# An antibody Fv against the sulfur carrier protein ThiS

The starting design is an antibody Fv that sits on the sulfur carrier protein ThiS with both its heavy and light chains in contact. Every structure and outcome here is computed rather than measured, with effects on binding inferred from models of the complex and assessments of their interfaces.

Target sequence: MNATAPHALRAKTRYETPTHDIEADGLRIQVNGDPREVYATTVTELVEELALDPRKVAVERNLEIVPRSLHAVTALAEGDRIELVQFVGGG

Starting design: VH: QVQLVQSGAEVKKPGASVKVSCKASGHDFIYRKIHWVRQAPGQGLEWMGWIYPLNGKTNYAQKVQGRVTMTADTSTSTAYMDLRSLRSDDTAVYYCAREPRRQPLGVWGQGTTVTVSS VL: DIVMTQTPLSLSVTPGQPASISCKSSQSLVSPNIPGKLYWYLQKPGQPPQLLIYEISNRFSGVPDRFSGSGSGTDFTLKISRVEAEDVGIYYCMQALELPLTFGQGTKVEIK

This is the structural model for those sequences.
Amino acid sequence: MNATAPHALRAKTRYETPTHDIEADGLRIQVNGDPREVYATTVTELVEELALDPRKVAVERNLEIVPRSLHAVTALAEGDRIELVQFVGGG
Amino acid sequence: QVQLVQSGAEVKKPGASVKVSCKASGHDFIYRKIHWVRQAPGQGLEWMGWIYPLNGKTNYAQKVQGRVTMTADTSTSTAYMDLRSLRSDDTAVYYCAREPRRQPLGVWGQGTTVTVSS
Amino acid sequence: DIVMTQTPLSLSVTPGQPASISCKSSQSLVSPNIPGKLYWYLQKPGQPPQLLIYEISNRFSGVPDRFSGSGSGTDFTLKISRVEAEDVGIYYCMQALELPLTFGQGTKVEIK
């Protein structure tokens, strides 16, 4: 954020210190028991990053069901335990 | 560190189109949504939509639905906003903004002034 | 759409004094197990907005600790404990609970 920060916020050192820990590394989580590093920030983005259909996945985060209506706003955190169940339709 | 650098100012006549570019630095371009926000002279901020470069998915504000196309070129780490059928009330500064983790509009481009006048 | 209402719309502050800005949403931005989706930005004249506070109370990287955010439900507050000259500009709150993202009208902060 260094070069493009507003002048007032960059005028002193307190407004200018960038950090790369927010953007440099992915999150380390577990998905169905398997450790993974992911770049997703929400449950919806995780499902998309795993190339799964968001409409066909049930999600549990840290032993709590995440309702589908909340997938897009439920943030992931370091160390989360995610359980995904993909159902296969008809046929 | 992430920077967003936008294309230069544009002057257009009503009915024309404008395409604003937003080049991102950094190595995680495809994993972060790019939003577009505009600000008419002396007015507040108005969200226009986003594109998710990972899969090309978009979401557009209803006010510009049908007139806007947002795209991303992953080979150049550049997002584009194409606004068609311009009207005088489209005169604004257009910003791209990036969504770092948990921060929907955490990093902003410098803005691109688009003036629509007859 | 979620309407965001800021008060005051203009604030003139003596240097070194505190300032407080209120933001009210038309519906709750807080629910169980979901971080509150309320954000604060500062825009200087001729500059893009810059993120100050994310998810109600977390300071963005590099933002001084004189800035703090608080609130719950529909009522949120940004406080500056000691206003400095570089803090002048227009402050916006924004919600990201649902699309479209919507902003408050802005609060212009000036030094008197």

Numbering is sequential along each chain, with no antibody numbering scheme applied. Residues called heavy or light belong to the binder.

The heavy chain faces an acidic target helix. Heavy Lys33 and Lys57 form salt bridges with target Glu45 and Glu48, respectively, while heavy Tyr31, Tyr52 and Leu54 rest against the same helix. Heavy Asp28, Tyr31 and Arg32 gather around target Tyr39, and heavy Arg101 lies against target Leu27 and Thr41. Light Ile34 meets target Leu70 and Val73, and the light framework reaches target Arg14 and Tyr15.

Each round makes one edit to the working design, the best one so far.

## Heavy CDR2, heavy CDR3 and light CDR1

Does heavy N55D make the modelled binder stickier to the target? Heavy Asn55, in CDR2, only grazes target Glu48.

No, it is predicted to be less sticky, and the edit is dropped. The variant has no reliable pose, so its contacts cannot be read. This spot beside the acidic helix may prefer the compact, neutral amide of asparagine.

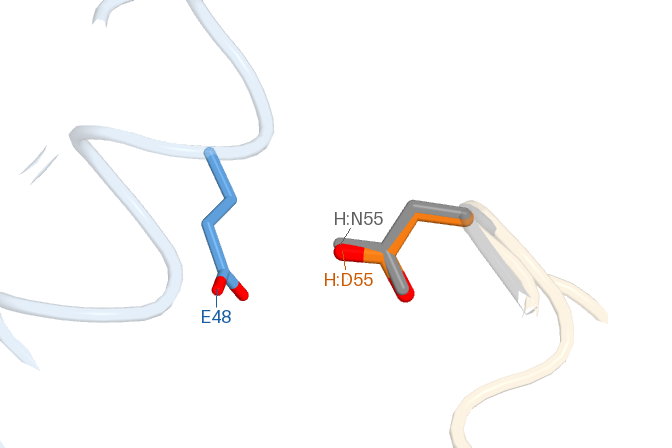
Heavy N55D is laid onto the earlier design's pose beside target Glu48, with the old side chain gray, the new one orange and the target blue. These views use one predicted model apiece and draw its polar contacts as dashes; the text counts only contacts that most of the models share.

What consequence does heavy R101H have for predicted binding? Heavy Arg101, in CDR3, leans on target Leu27 and Thr41.

Computed binding becomes weaker, so arginine stays. The model cannot place this variant with confidence. Histidine is shorter and mostly uncharged, and probably cannot match the reach of arginine on this acidic target.

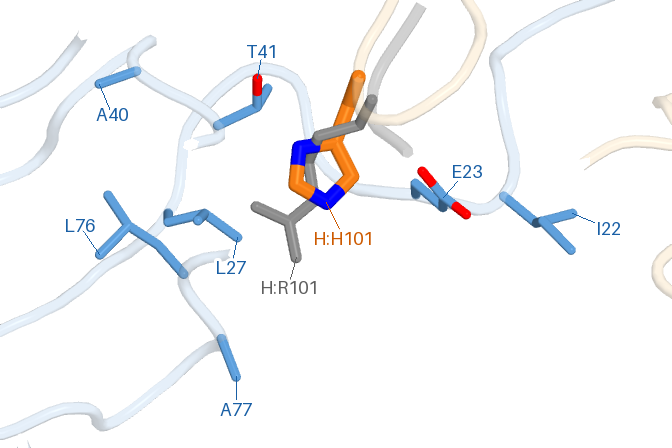
Heavy R101H is shown with target residues including Glu23, Leu27 and Thr41.

Consider light K37F, at a CDR1 lysine that just brushes target Val73. Does it raise, lower or preserve predicted binding?

It lowers predicted binding and is set aside. No dependable pose emerges. An aromatic ring might seem a good partner for valine, but the site may need a slender, flexible side chain with a polar tip.

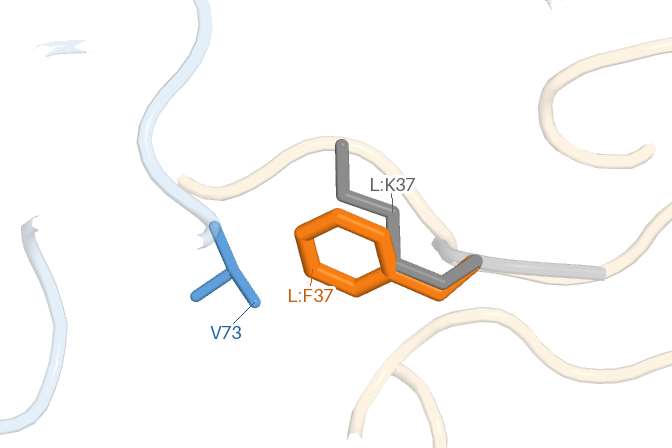
Light K37F is laid onto the earlier design's pose next to target Val73.

Were the binder to carry light N33G, how would it fare relative to the working design? Light Asn33, in CDR1, forms a hydrogen bond with target Glu64.

It would likely be on par, and the working design stands. Glycine loses that bond and only skims target Arg61, while light Leu97 gains contact with target Val73. Either the hydrogen bond contributes little or the new packing offsets its loss.

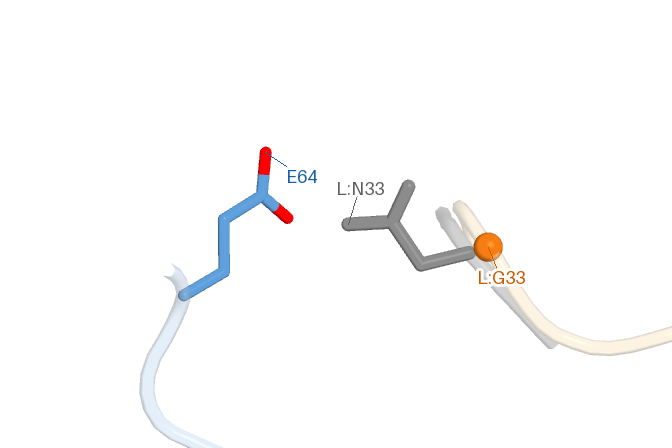
Light N33G is shown with target Glu64.

Can you tell whether heavy P100V improves or worsens predicted binding? Heavy Pro100, in CDR3, has no consistent contact with the target.

Neither; it looks neutral in the prediction and is not kept. Valine settles against target Ile22 and the pose shifts. Light Gln50 now meets target Tyr15, but heavy Tyr52 leaves target Glu45 and light Ile34 leaves target Leu70. The gains and losses plausibly cancel.

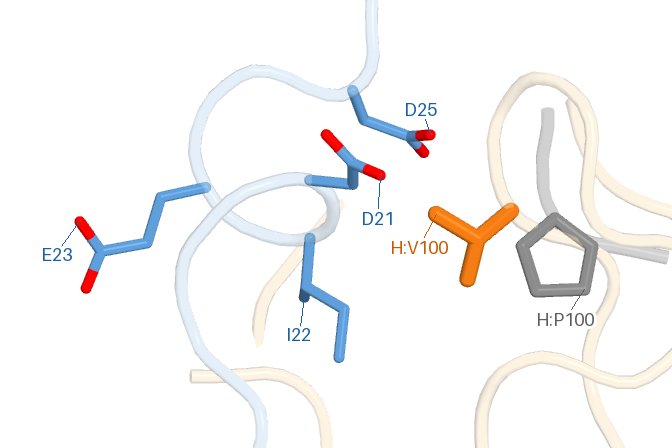
Heavy P100V is shown with target Asp21, Ile22, Glu23 and Asp25.

Does heavy N55H make the modelled binder stickier? This is again the CDR2 asparagine at the fringe of target Glu48.

No, it is expected to be less sticky, and asparagine remains. The pose is too uncertain to interpret. Since both aspartate and histidine fare worse, charge repulsion alone is an incomplete explanation. The size or hydrogen-bonding pattern of asparagine may suit the loop itself.

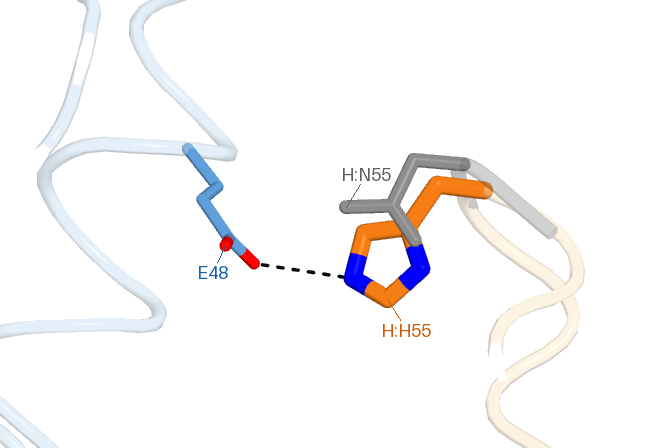
Heavy N55H is shown beside target Glu48.

## The light-chain loops

What consequence does light F60V have for predicted binding? Light Phe60, in CDR2, makes no lasting contact with the target.

Essentially none; computed binding is about the same, and phenylalanine stays. Valine finds no steady partner either. The pose shifts, bringing heavy His27 against target Ala24, heavy Arg32 against target Thr41 and heavy Arg101 against target Glu23. Extra contacts in a model need not add up to an advantage.

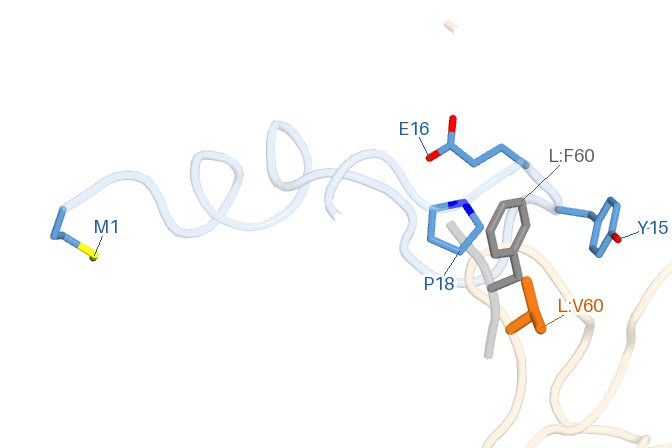
Light F60V is shown with target Met1, Tyr15, Glu16 and Pro18.

Consider light S31P, at a CDR1 serine with no regular target partner. Does it raise, lower or preserve predicted binding?

It raises predicted binding greatly, and this variant becomes the working design. Proline nestles against target Leu70. As the pose shifts, heavy Arg102 gains contact with target Ala75 and heavy Asp28 parts from target Tyr39. The proline ring offers leucine a nonpolar surface, and its restricted backbone may also hold the loop in a useful shape.

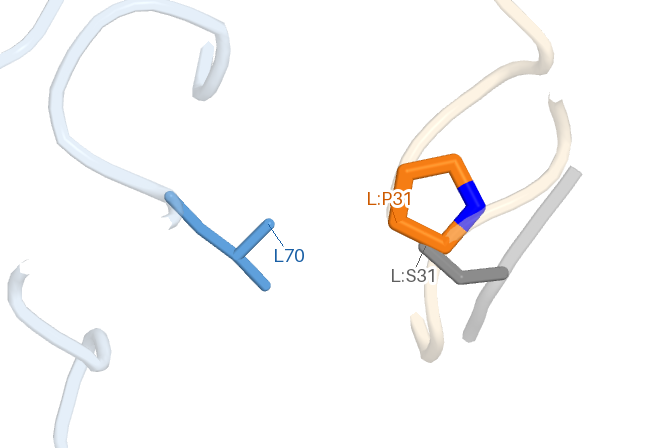
Light S31P is shown with target Leu70.

## Heavy CDR1 and CDR3

Were the binder to carry heavy R32T, how would it fare against the working design? Heavy Arg32, in CDR1, touches target Ala24 and hydrogen-bonds to the backbone of target Tyr39.

It would likely fare far worse, so arginine is retained. No trustworthy pose is found. Threonine can form hydrogen bonds too, but it is probably too short to reach the same backbone, and it gives up a positive charge near an acidic surface.

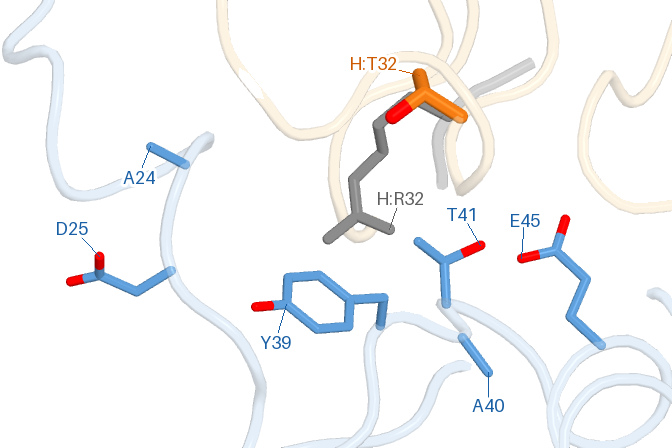
Heavy R32T is shown with target residues including Ala24, Tyr39 and Thr41.

Can you tell whether heavy P100F improves or worsens predicted binding? In the working design, heavy Pro100 now lightly touches target Ile22.

It worsens predicted binding and is discarded. Phenylalanine presses against target Ile22 and the pose moves. Heavy Arg32, Glu99 and Arg101 all gain contacts with target Thr41, but heavy Val2 leaves target Glu23 and heavy Arg101 loses its hydrogen bond to the backbone of target Tyr39. Making room for the ring may cost more than its packing returns.

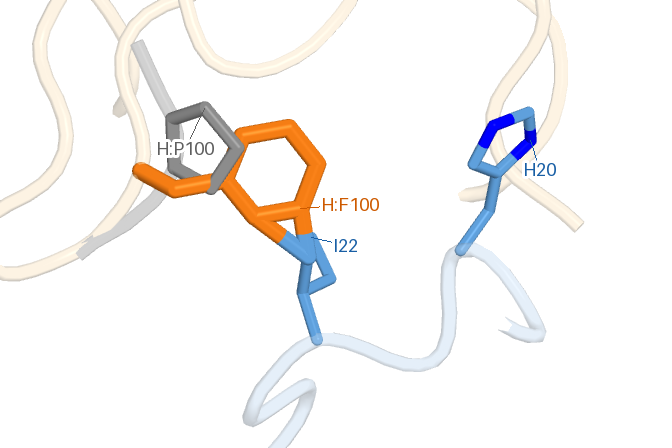
Heavy P100F is shown with target His20 and Ile22.

Does heavy P100S make the modelled binder stickier? It replaces the same proline, with its faint contact to target Ile22.

Yes, it is predicted to be stickier, and the edit joins the working design. Serine only grazes target Glu23 and Thr41, but its neighbours do more. Heavy Arg32 gains a salt bridge with target Glu23 and contact with target Thr41, and the backbone of heavy Arg101 hydrogen-bonds to that same glutamate. Heavy Val2 loses target Glu23, and heavy Arg102 loses target Ala75. A small polar residue may let the arginines settle in a way that proline, valine and phenylalanine do not.

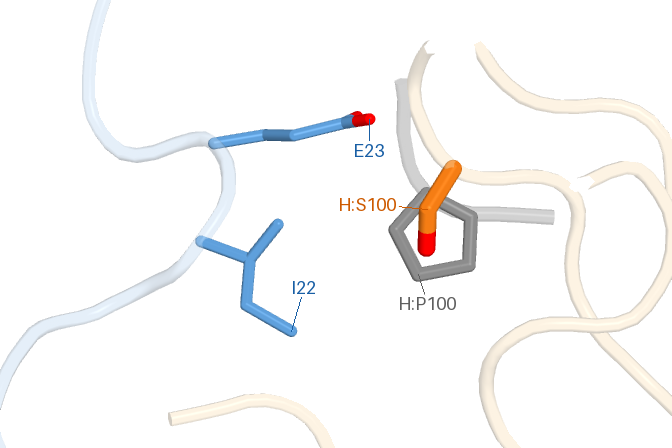
Heavy P100S is shown with target Ile22 and Glu23.

## Around target Leu70, Glu45 and Glu23

What consequence does light P31L have for predicted binding? Light Pro31 sits against target Leu70.

Computed binding becomes much weaker, so proline stays. Leucine scarcely reaches target Leu70, although light Pro64 gains contact with target Thr13 and light Arg66 bonds to that threonine's backbone. With serine and leucine both well behind proline, its compact ring and backbone constraint probably matter more than hydrophobicity alone.

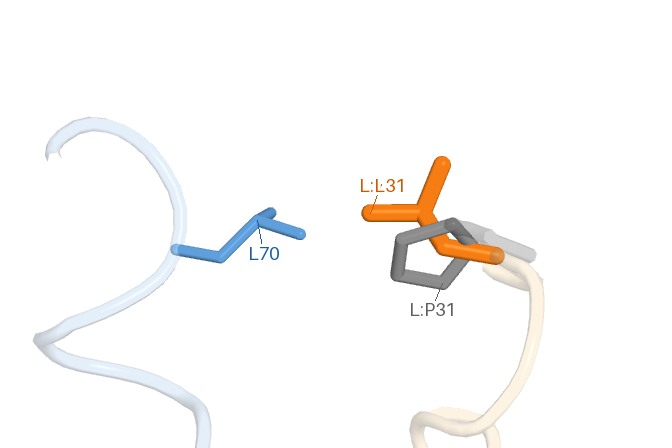
Light P31L is shown with target Leu70.

Consider heavy K33A, at the CDR1 lysine that lies along target Glu45 and forms a salt bridge with it. Does it raise, lower or preserve predicted binding?

It lowers predicted binding sharply and is rejected. The variant cannot be placed reliably. Alanine has neither the length nor the charge for the salt bridge. Heavy Glu99 also lies near target Glu45, so removing the lysine may leave two acids repelling each other.

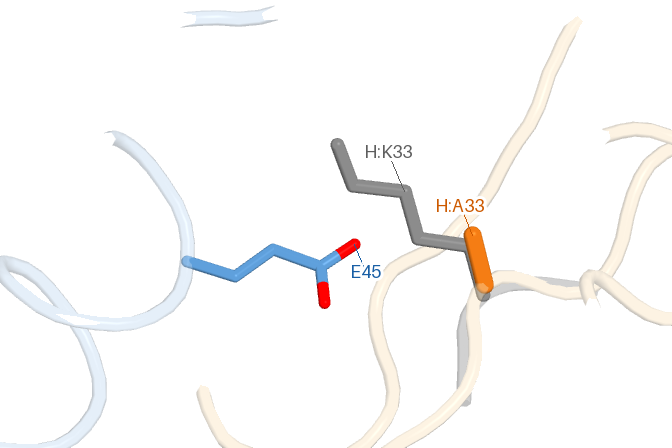
Heavy K33A is laid onto the earlier design's pose beside target Glu45.

Were the binder to carry heavy R101F, how would it compare with the working design? Heavy Arg101 now lies against target Glu23, Leu27 and Thr41. It hydrogen-bonds to the backbones of target Tyr39 and Ala40, and through its own backbone to target Glu23.

It would likely do far worse, and arginine is kept. Phenylalanine contacts target Leu27, Thr41 and Leu76, but the hydrogen bonds vanish. In the shifted pose heavy Arg102 regains target Ala75, while heavy Arg32, light Ile34 and light Phe60 lose contact with target Thr41, Val73 and Pro18, respectively. Together with the histidine result, this suggests that the site needs both the length and the polar tip of arginine.

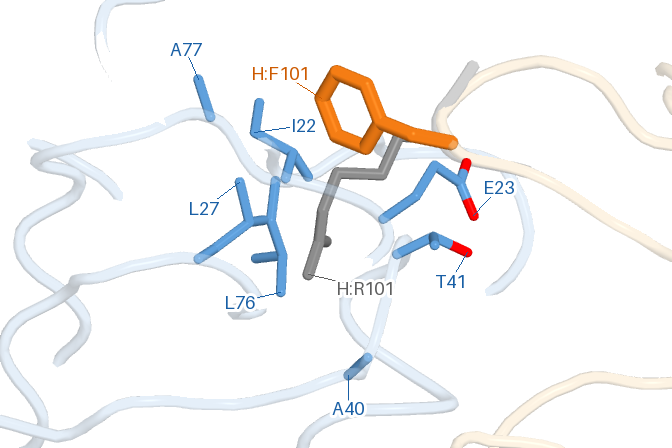
Heavy R101F is shown with target residues including Glu23, Leu27, Thr41 and Leu76.

Can you tell whether heavy D28T improves or worsens predicted binding? Heavy Asp28, in CDR1, sits close to target Glu23, which is also negatively charged.

It improves predicted binding and is carried forward. Threonine has no steady target partner, while elsewhere light Lys44 gains contact with target Arg14. The likely benefit is relief of repulsion beside the glutamate that heavy Arg32 and Arg101 engage.

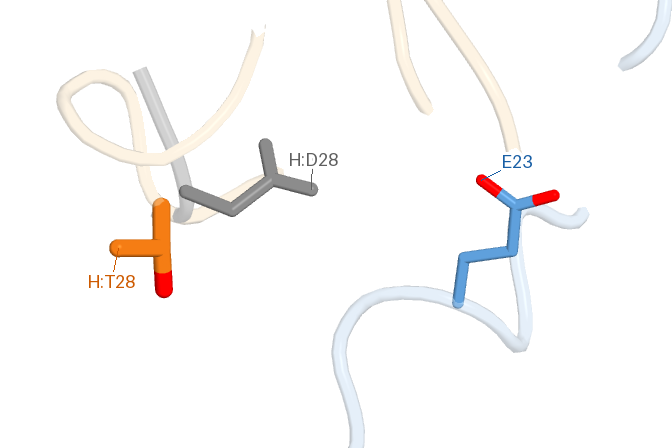
Heavy D28T is shown with target Glu23.

## Light CDR2 and CDR3

Does light F60Y make the modelled binder stickier? Light Phe60 has no persistent target contact in the working design.

No, it is predicted to be about equally sticky and is not adopted. Tyrosine skims target Thr17 and Asp21, and heavy Thr28 meets target Tyr39. Since valine is also neutral here, this side chain probably contributes little to the interface.

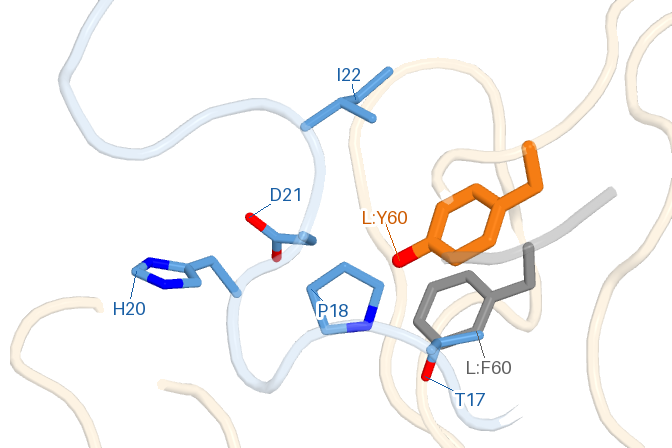
Light F60Y is shown with target residues including Thr17, Pro18 and Asp21.

What consequence does light L97N have for predicted binding? Light Leu97, in CDR3, makes only glancing contact with target Val73.

Computed binding becomes much weaker, and leucine stays. Asparagine holds no steady target contact, and the pose shifts. Heavy Val2 meets target Ile22, heavy Thr28 meets target Tyr39, and light Gly62 forms a backbone-to-backbone hydrogen bond with target Glu16. However, target Thr41 loses its packing with heavy Arg32 and its hydrogen bond with heavy Glu99, and heavy Lys33 no longer lies along target Glu45. Leucine's own slight contact does not explain so large an effect; it may help support the surrounding loops.

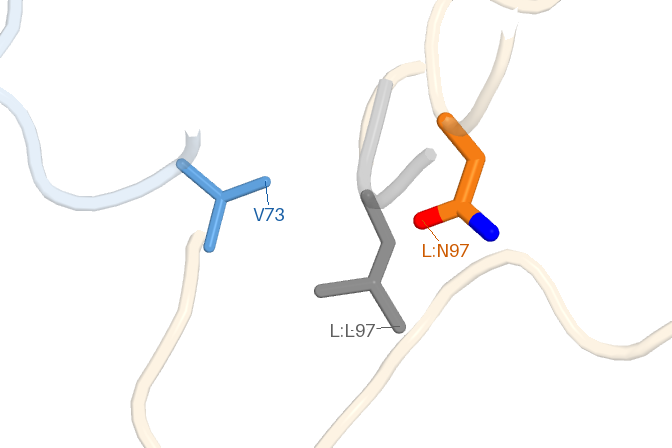
Light L97N is shown with target Val73.

## The whole interface

The best design overall carries light S31P, heavy P100S and heavy D28T. It is predicted to bind far better than the start, and its interface is modelled with confidence.

Final design: VH: QVQLVQSGAEVKKPGASVKVSCKASGHTFIYRKIHWVRQAPGQGLEWMGWIYPLNGKTNYAQKVQGRVTMTADTSTSTAYMDLRSLRSDDTAVYYCARESRRQPLGVWGQGTTVTVSS VL: DIVMTQTPLSLSVTPGQPASISCKSSQSLVPPNIPGKLYWYLQKPGQPPQLLIYEISNRFSGVPDRFSGSGSGTDFTLKISRVEAEDVGIYYCMQALELPLTFGQGTKVEIK

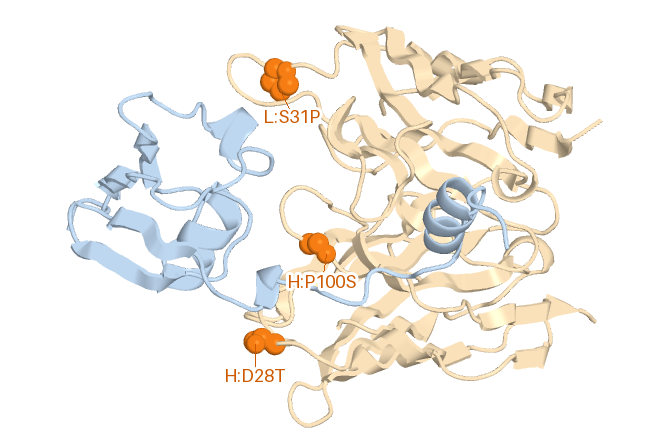
The whole final complex shows the target in pale blue and the binder in pale orange, with the side chains that differ from the start as orange spheres.

On the heavy chain, the predictions favor long, positively charged side chains facing the target's acids and exposed backbone. Heavy Arg32 pairs with target Glu23, heavy Lys33 pairs with target Glu45, and heavy Arg101 combines packing with hydrogen bonds to the backbone of target Tyr39 and Ala40. Heavy Tyr31, Tyr52, Leu54 and Lys57 also line the acidic helix, though no round tests them. Around these contacts, the models prefer a small serine at heavy 100, a neutral threonine at heavy 28 and asparagine at heavy 55.

On the light chain, the predictions favor proline at position 31 against target Leu70, with light Lys37 and Leu97 retained near target Val73, where the untested light Ile34 also sits. Light 33 and 60 tolerate the replacements tried.

The predictions argue against shortening the key basic side chains or trading them for rings, placing extra acids beside the target's glutamates, putting a bulky aromatic at heavy 100, and assuming that a residue with little target contact is free to change.